Nanobody replacements at an interface with Rhodococcus rhodanese

Target, rhodanese from Rhodococcus (possibly a single domain of the protein): MSSELISPSEAVAGEATLVDVRSAPSRIEFGTLAGAIVVDKGDVAIEFGADNRDRSERIVVFCGSVEGSGPVVEKLKELGYTNVSHVDGGFPALRDDGLPIQGV

Starting nanobody (VHH): EVQLVESGGGLVKPGGSLRLSCAASGFTFSDKIMAWFRQAPGKEREFVSKIYPDGGIEYADSVKGRFTISRDNAKNSLYLQMNSLRAEDTAVYYCARQKSLLDPNDHIWGQGTLVTVSS

Co-folded model of the target and the binder:
Amino acid sequence: MSSELISPSEAVAGEATLVDVRSAPSRIEFGTLAGAIVVDKGDVAIEFGADNRDRSERIVVFCGSVEGSGPVVEKLKELGYTNVSHVDGGFPALRDDGLPIQGV
Amino acid sequence: EVQLVESGGGLVKPGGSLRLSCAASGFTFSDKIMAWFRQAPGKEREFVSKIYPDGGIEYADSVKGRFTISRDNAKNSLYLQMNSLRAEDTAVYYCARQKSLLDPNDHIWGQGTLVTVSS
């Protein structure tokens, strides 16, 4: 389904929880997207599994590439989230689109 | 439902201080960009300060060095410490949750709290 993979412009159009699942070395080397939260891939169930968290919330995941973010999208869907996508081209595409990048 | 409730406004003399609070509910507070805006009589609402989920902070030039934004994620609360207040700081102050990175008008707003700076 192409609805899970979205462009950088789609990712930031409107409200979403933007989730950076890149490794710490990647974030240190390349900076972070302003306004995104950082969640280790191993902590996804902890961070998103709470009963009080809204499962209809729009969540957009990104990693260094779609290969890294795809499994996280699947995990969030298993947790019951109904509006989950990830970014075509990952963090490099977000940066190349001119979005605000901050240092660690 | 999403709610933002401001408090701490009042009458203060020039040079004085006030601390505004905003109690948030109905969403995951720690994930959101939170902001203060203000609207003086006869003027458009203007940006005062924002704080990002990672702790990054921005201030309008007119308040830098006098105002301090902070958040307490455990209490779902946003704060604005206002020092060295001036008559031009008189306004209704609004707590805001930013919804979109790119649209400065795409916020959820509180009801506002009035700050009057007058001798």

The site consisted mostly of target loops. It included the nonpolar Val12 and Pro100, the acidic Glu15, a stretch from Thr32 to Ile37, and the polar Arg53, Glu57 and Gln102. Residues are numbered sequentially along each chain, not by an antibody scheme. All structures and binding outcomes here were predicted from modelled complexes, and none was measured.

In the starting binder's CDR1, Thr28 and Asp31 met target Arg53, Lys32 formed a salt bridge with target Glu15, and Ile33 lay against target Gly35. Tyr52 and Pro53 of CDR2 together covered target Ala34, Gly35 and Ile37. From CDR3, Arg97 and Lys99 reached target Glu15, while Leu101 and Leu102 rested on target Val12. This design served as the first lead.

1. Asp106Thr, in CDR3, was predicted to bind worse than the starting design. Asp106 had no steady contact with the target, yet the mutant could not be placed on the site with confidence. The contacts did not explain the loss, and the aspartate was kept.

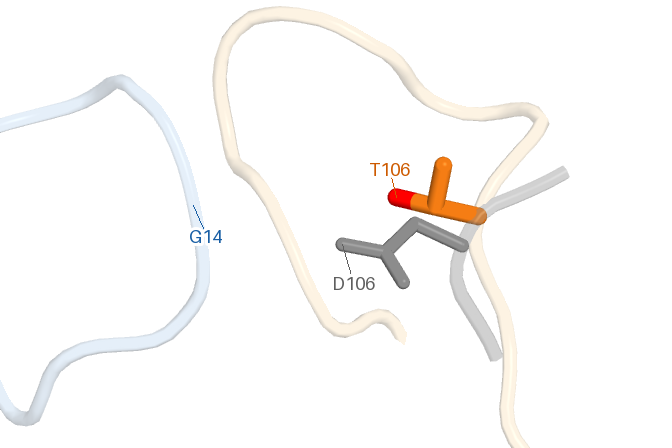
Asp106Thr and target Gly14, with the old side chain in gray, the new one in orange and the target in blue. These views use one predicted model apiece and draw its polar contacts as dashes; the text goes by what most predictions agree on, which may be fewer bonds.

2. Asp54Asn, in CDR2, ranked higher than the starting design. The aspartate had only grazed target Thr32 and Gln102, and the asparagine extended this light contact to Leu33, Ala34 and Ala36. Elsewhere, binder Tyr52 gained packing against target Gln102, and binder Leu101 against target Leu33 and Pro100. A neutral amide is easier to shield from water than a carboxylate of the same size, which may have let the loops settle closer. This mutant became the current lead.

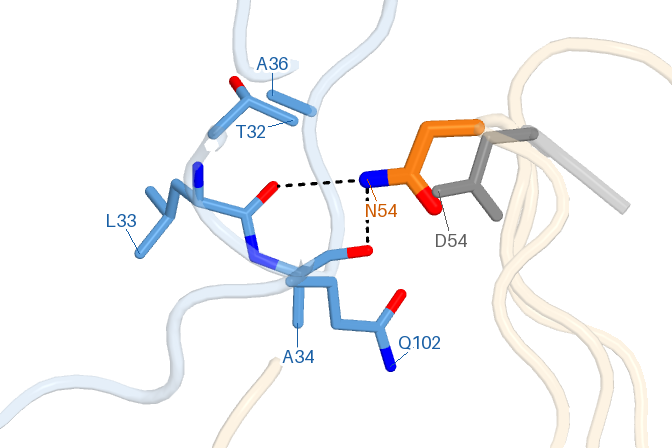
Asp54Asn with target Thr32, Leu33, Ala34, Ala36 and Gln102.

3. Asp31Ser, in CDR1, was expected to hurt greatly relative to the current lead. Asp31 had packed against target Ile37 and formed a salt bridge with Arg53, although it also lay near the like-charged Glu57. Serine instead touched and hydrogen-bonded to target Thr17, and binder Ser100 lost its contact with target Gly14. The new hydrogen bond was apparently a poor exchange for the ion pair and packing.

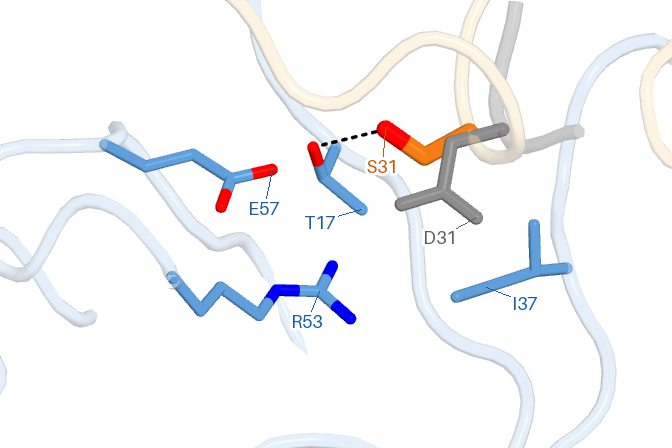
Asp31Ser with target Thr17, Ile37, Arg53 and Glu57.

4. With Pro53Ser, in CDR2, the modelled interface deteriorated sharply. The proline ring had lain against target Gly35 and Ile37, and the mutant had no reliable binding arrangement. Proline supplies a compact nonpolar surface and restrains its own backbone, so a flexible, polar serine may have cost both packing and loop shape.

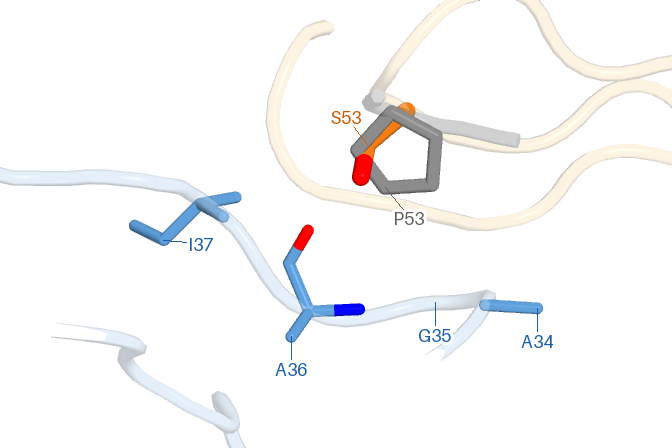
Pro53Ser beside the target stretch from Ala34 to Ile37.

5. Leu102Tyr, in CDR3, ranked far lower than the current lead. Leucine had made nonpolar contact with target Val12 and Pro100, whereas the position of the tyrosine mutant was uncertain. A longer, rigid ring plausibly fitted these small side chains less well than a branched aliphatic group did.

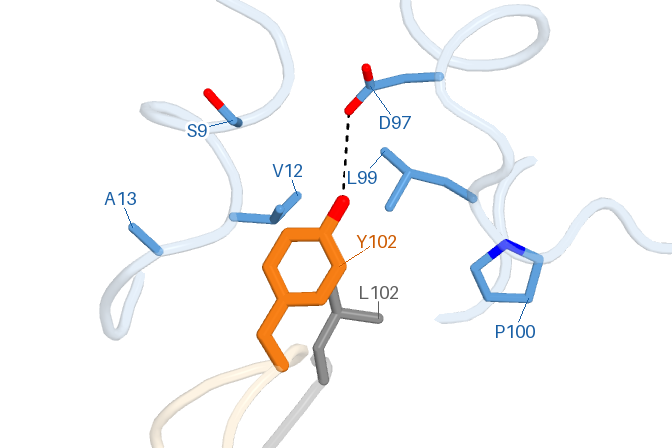
Leu102Tyr with target residues including Val12, Leu99 and Pro100.

6. Leu101Gln, in CDR3, was predicted to be very harmful. Leu101 had rested on target Val12, Leu33, Ala34 and Pro100, a hydrophobic patch assembled from separate parts of the chain. No dependable complex emerged with glutamine. Its amide would probably have had to give up water there with few hydrogen-bond partners in return.

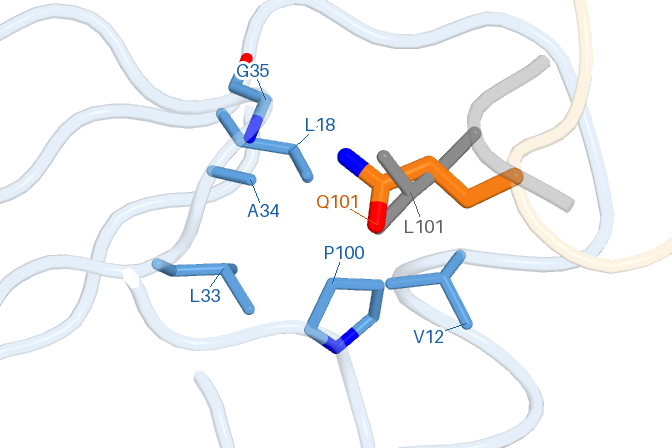
Leu101Gln with target Val12, Leu18, Leu33, Ala34, Gly35 and Pro100.

7. Leu101Phe, at the same position, was predicted to bind much worse than the current lead. Phenylalanine preserved the nonpolar character facing target Val12 and Leu33, but the mutant could not be confidently positioned. Taken with the glutamine result, this suggested that the patch needed leucine's size and shape as well as its hydrophobicity.

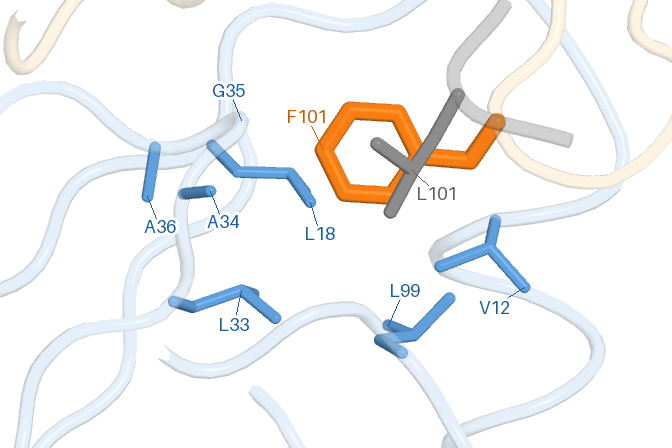
Leu101Phe with target residues including Val12, Leu18, Leu33 and Leu99.

8. Ser100Phe, in CDR3, made the modelled interface deteriorate markedly. Serine had sat against target Gly14, and phenylalanine touched both Gly14 and Glu15, so the added contact did not itself explain the result. One possibility was that a bulky ring crowded this target loop or kept water away from its glutamate.

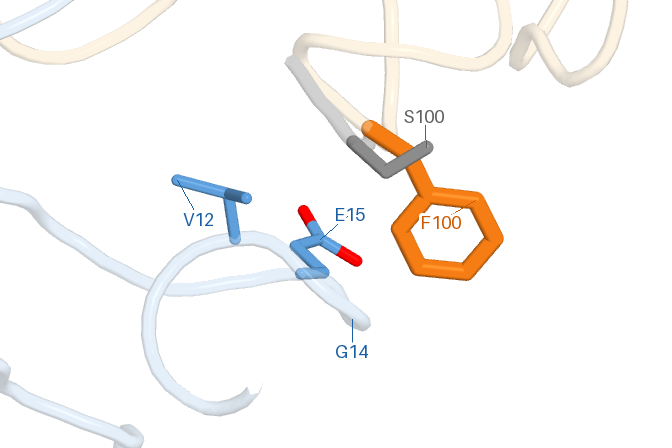
Ser100Phe with target Val12, Gly14 and Glu15.

9. Tyr52Arg, in CDR2, was expected to hurt substantially. The tyrosine had packed against target Ala34 and Gln102, and the arginine mutant had no well-defined placement. A broad aromatic face can cover a small side chain and an amide, which a flexible, charged arginine probably did less well.

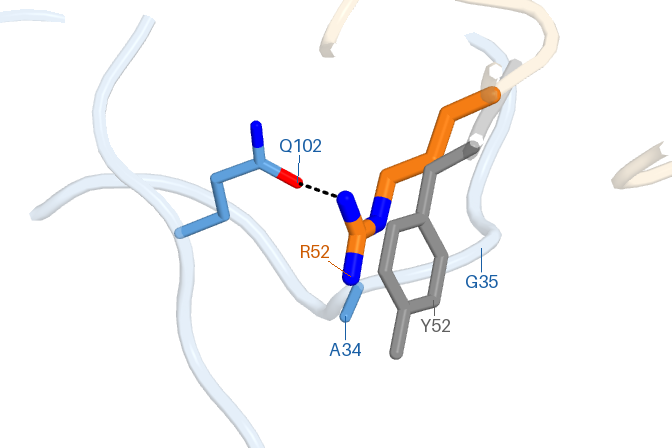
Tyr52Arg with target Ala34, Gly35 and Gln102.

10. Arg97Met, in CDR3, ranked far below the current lead. Arginine had formed a salt bridge with target Glu15. Methionine offered a long side chain without the charge, and no trustworthy complex was obtained. Loss of the ion pair was the simplest interpretation.

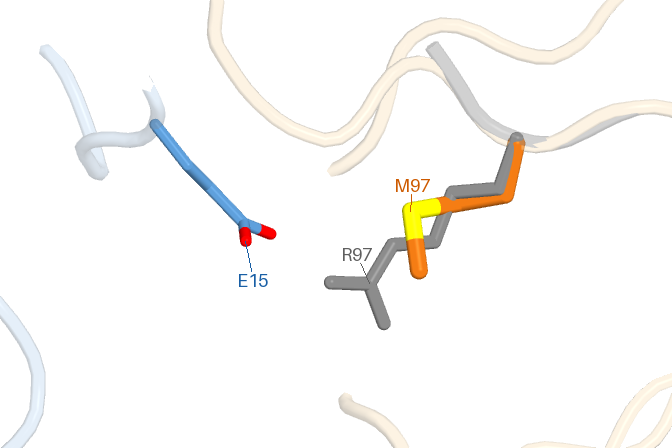
Arg97Met, laid onto the earlier design's pose, with target Glu15.

11. Glu58Ser, in CDR2, was predicted to be strongly harmful. Glu58 had only brushed target Gln102, yet the mutant's placement became uncertain. So marginal a contact did not account for a loss of this size.

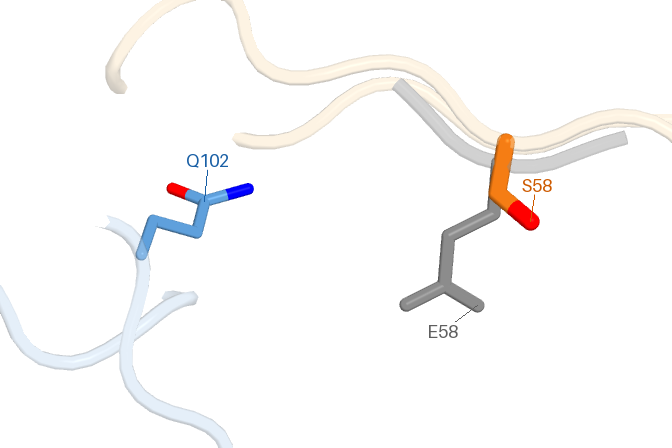
Glu58Ser with target Gln102.

12. Lys99Leu, in CDR3, ranked lower than the current lead. Both lysine and leucine packed against target Glu15, so the contact itself survived. Although Lys99 had made no salt bridge, its positive charge near the glutamate may have provided an attraction that leucine lacked.

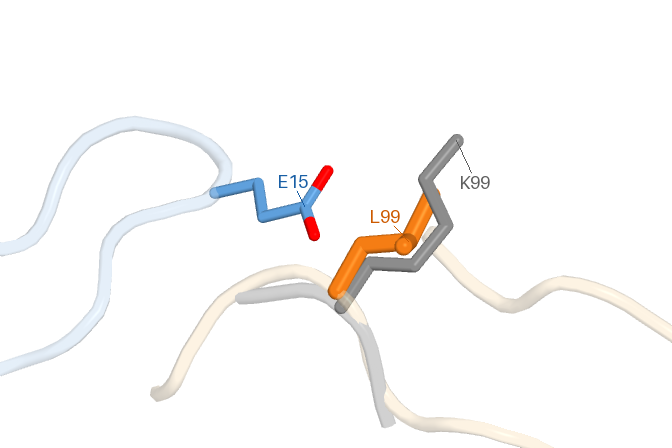
Lys99Leu with target Glu15.

13. Asp31Met, in CDR1, was predicted to bind far worse, and the mutant lacked a reliable position on the target. Methionine could in principle have packed against target Ile37 and relieved repulsion from Glu57, but it could not form a salt bridge with Arg53. With both a small polar and a larger nonpolar replacement faring badly, the negative charge seemed the important feature.

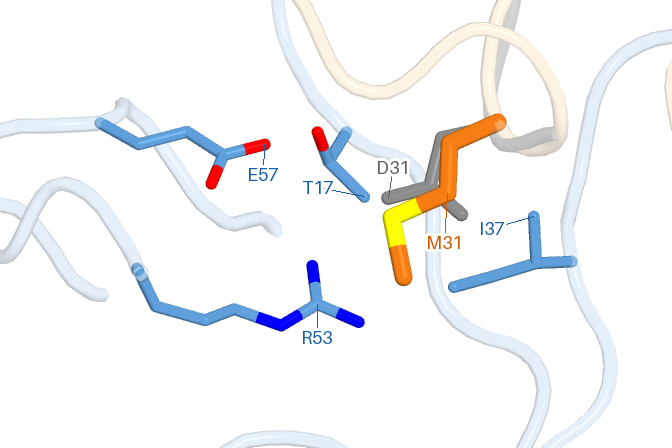
Asp31Met with target Thr17, Ile37, Arg53 and Glu57.

14. Leu102Phe, in CDR3, was expected to hurt severely. Leucine's packing against target Val12 and Pro100 gave way to an uncertain complex, as it had with tyrosine. Because phenylalanine has no hydroxyl, the aromatic ring common to both mutants was the likelier problem.

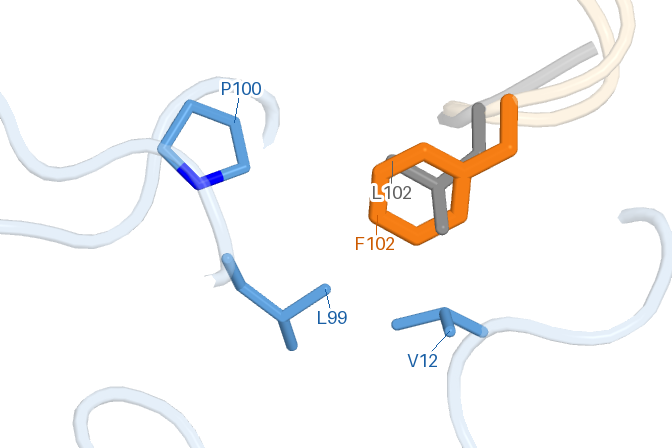
Leu102Phe with target Val12, Leu99 and Pro100.

15. Pro53Leu, in CDR2, ranked much lower than the current lead. Leucine offered nonpolar surface in place of the ring that had covered target Gly35 and Ile37, but no convincing arrangement resulted. Alongside the serine mutant, this pointed to proline's compact shape or backbone restraint as the useful property.

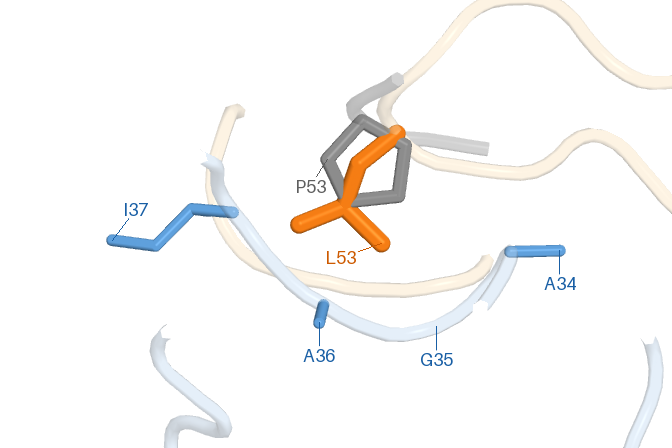
Pro53Leu with target Ala34, Gly35, Ala36 and Ile37.

16. With Thr28Val, in CDR1, the modelled interface improved. Threonine had made only glancing contact with target Arg53 in the current lead, whereas valine packed against it. Swapping a hydroxyl for a methyl group preserves the branched shape, and probably offered a better surface for the hydrocarbon part of the arginine. This mutant, carrying both Val28 and Asn54, became the current lead.

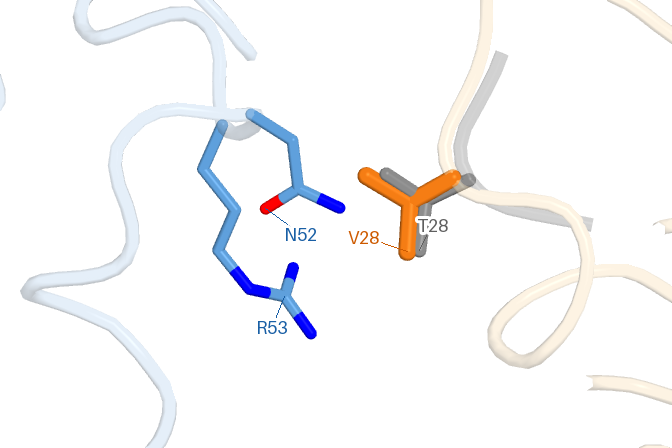
Thr28Val with target Asn52 and Arg53.

17. Lys99His, in CDR3, was predicted to be very harmful relative to the new lead. Histidine kept the packing against target Glu15 and added a hydrogen bond to it, but binder Leu102 lost contact with target Pro100. Histidine is mostly uncharged at neutral pH, so it probably shared leucine's lack of attraction to the glutamate. The disturbed packing further along the loop may have added to the cost.

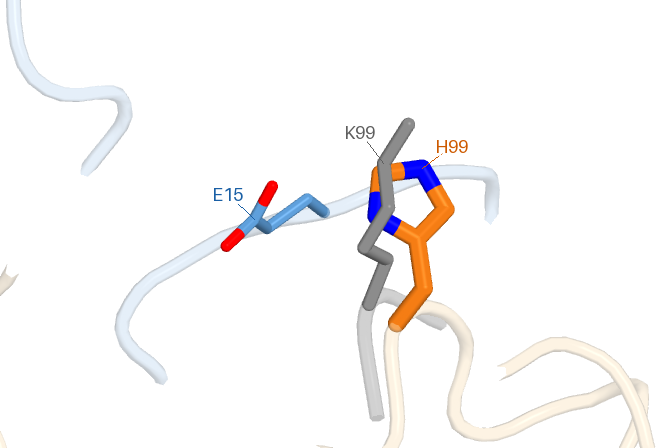
Lys99His with target Glu15.

18. Arg97Met, now made in the lead carrying Val28, again ranked far lower. It removed a salt-bridge partner of target Glu15 and left the binder's placement in doubt. The gain in CDR1 did not appear to make that ion pair dispensable.

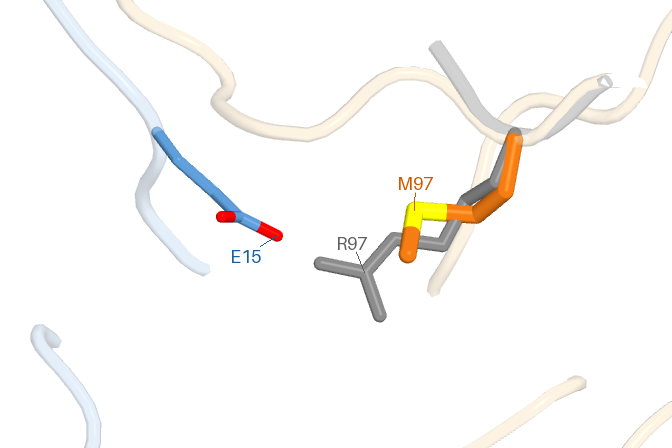
Arg97Met, superimposed on the earlier design's pose, with target Glu15.

19. Ser100Glu, in CDR3, was predicted to bind much worse than the current lead. Serine had fitted against target Gly14, while the glutamate mutant could not be reliably placed. Extra bulk was a possible cause shared with phenylalanine, and repulsion from target Glu15 may have compounded it.

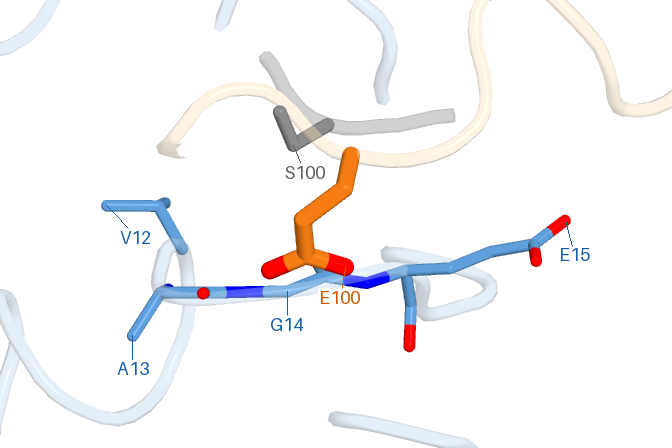
Ser100Glu, laid onto the earlier design's pose, with target Val12, Ala13, Gly14 and Glu15.

The best design overall carried Thr28Val and Asp54Asn: EVQLVESGGGLVKPGGSLRLSCAASGFVFSDKIMAWFRQAPGKEREFVSKIYPNGGIEYADSVKGRFTISRDNAKNSLYLQMNSLRAEDTAVYYCARQKSLLDPNDHIWGQGTLVTVSS

It ranked far higher than the starting nanobody, and its predicted interface was of moderate confidence. In this final model, binder Asn54 formed a hydrogen bond with target Gln102, and binder Val28 lay against target Arg53.

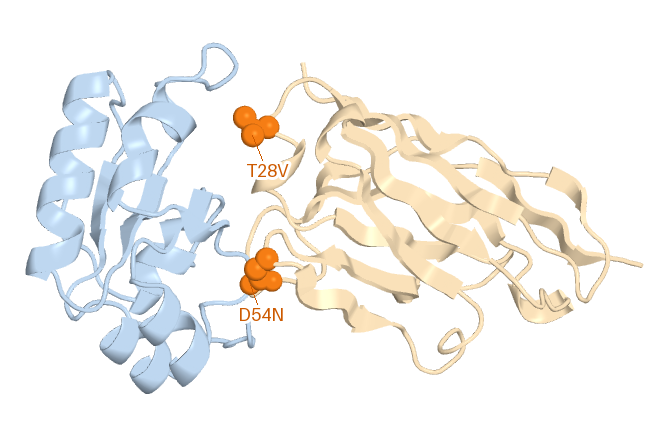
The whole final complex, with the target in pale blue, the binder in pale orange and the side chains that differ from the start as orange spheres.

Overall, the predictions favored closely fitted nonpolar contacts combined with complementary charges. The target patch around Val12, Leu33 and Pro100 preferred leucine at binder positions 101 and 102. The target stretch from Ala34 to Ile37 was best served by the binder's aromatic Tyr52 and compact Pro53, with a neutral amide at position 54 facing target Gln102. Target Glu15 favored the positive Arg97 and Lys99, with a small serine at binder position 100 beside target Gly14. Target Arg53 favored a nonpolar valine at binder position 28 and an aspartate at 31, despite the nearby target Glu47 and Glu57. Binder Lys32 and Ile33 also contacted the target but were never varied.

The predictions argued against aromatic rings at binder positions 100 to 102, glutamate at 100, glutamine at 101, arginine at 52, and giving up Pro53 or the charges at 31, 97 and 99. They also favored retaining binder Glu58 and Asp106, even though these had little or no steady contact with the target.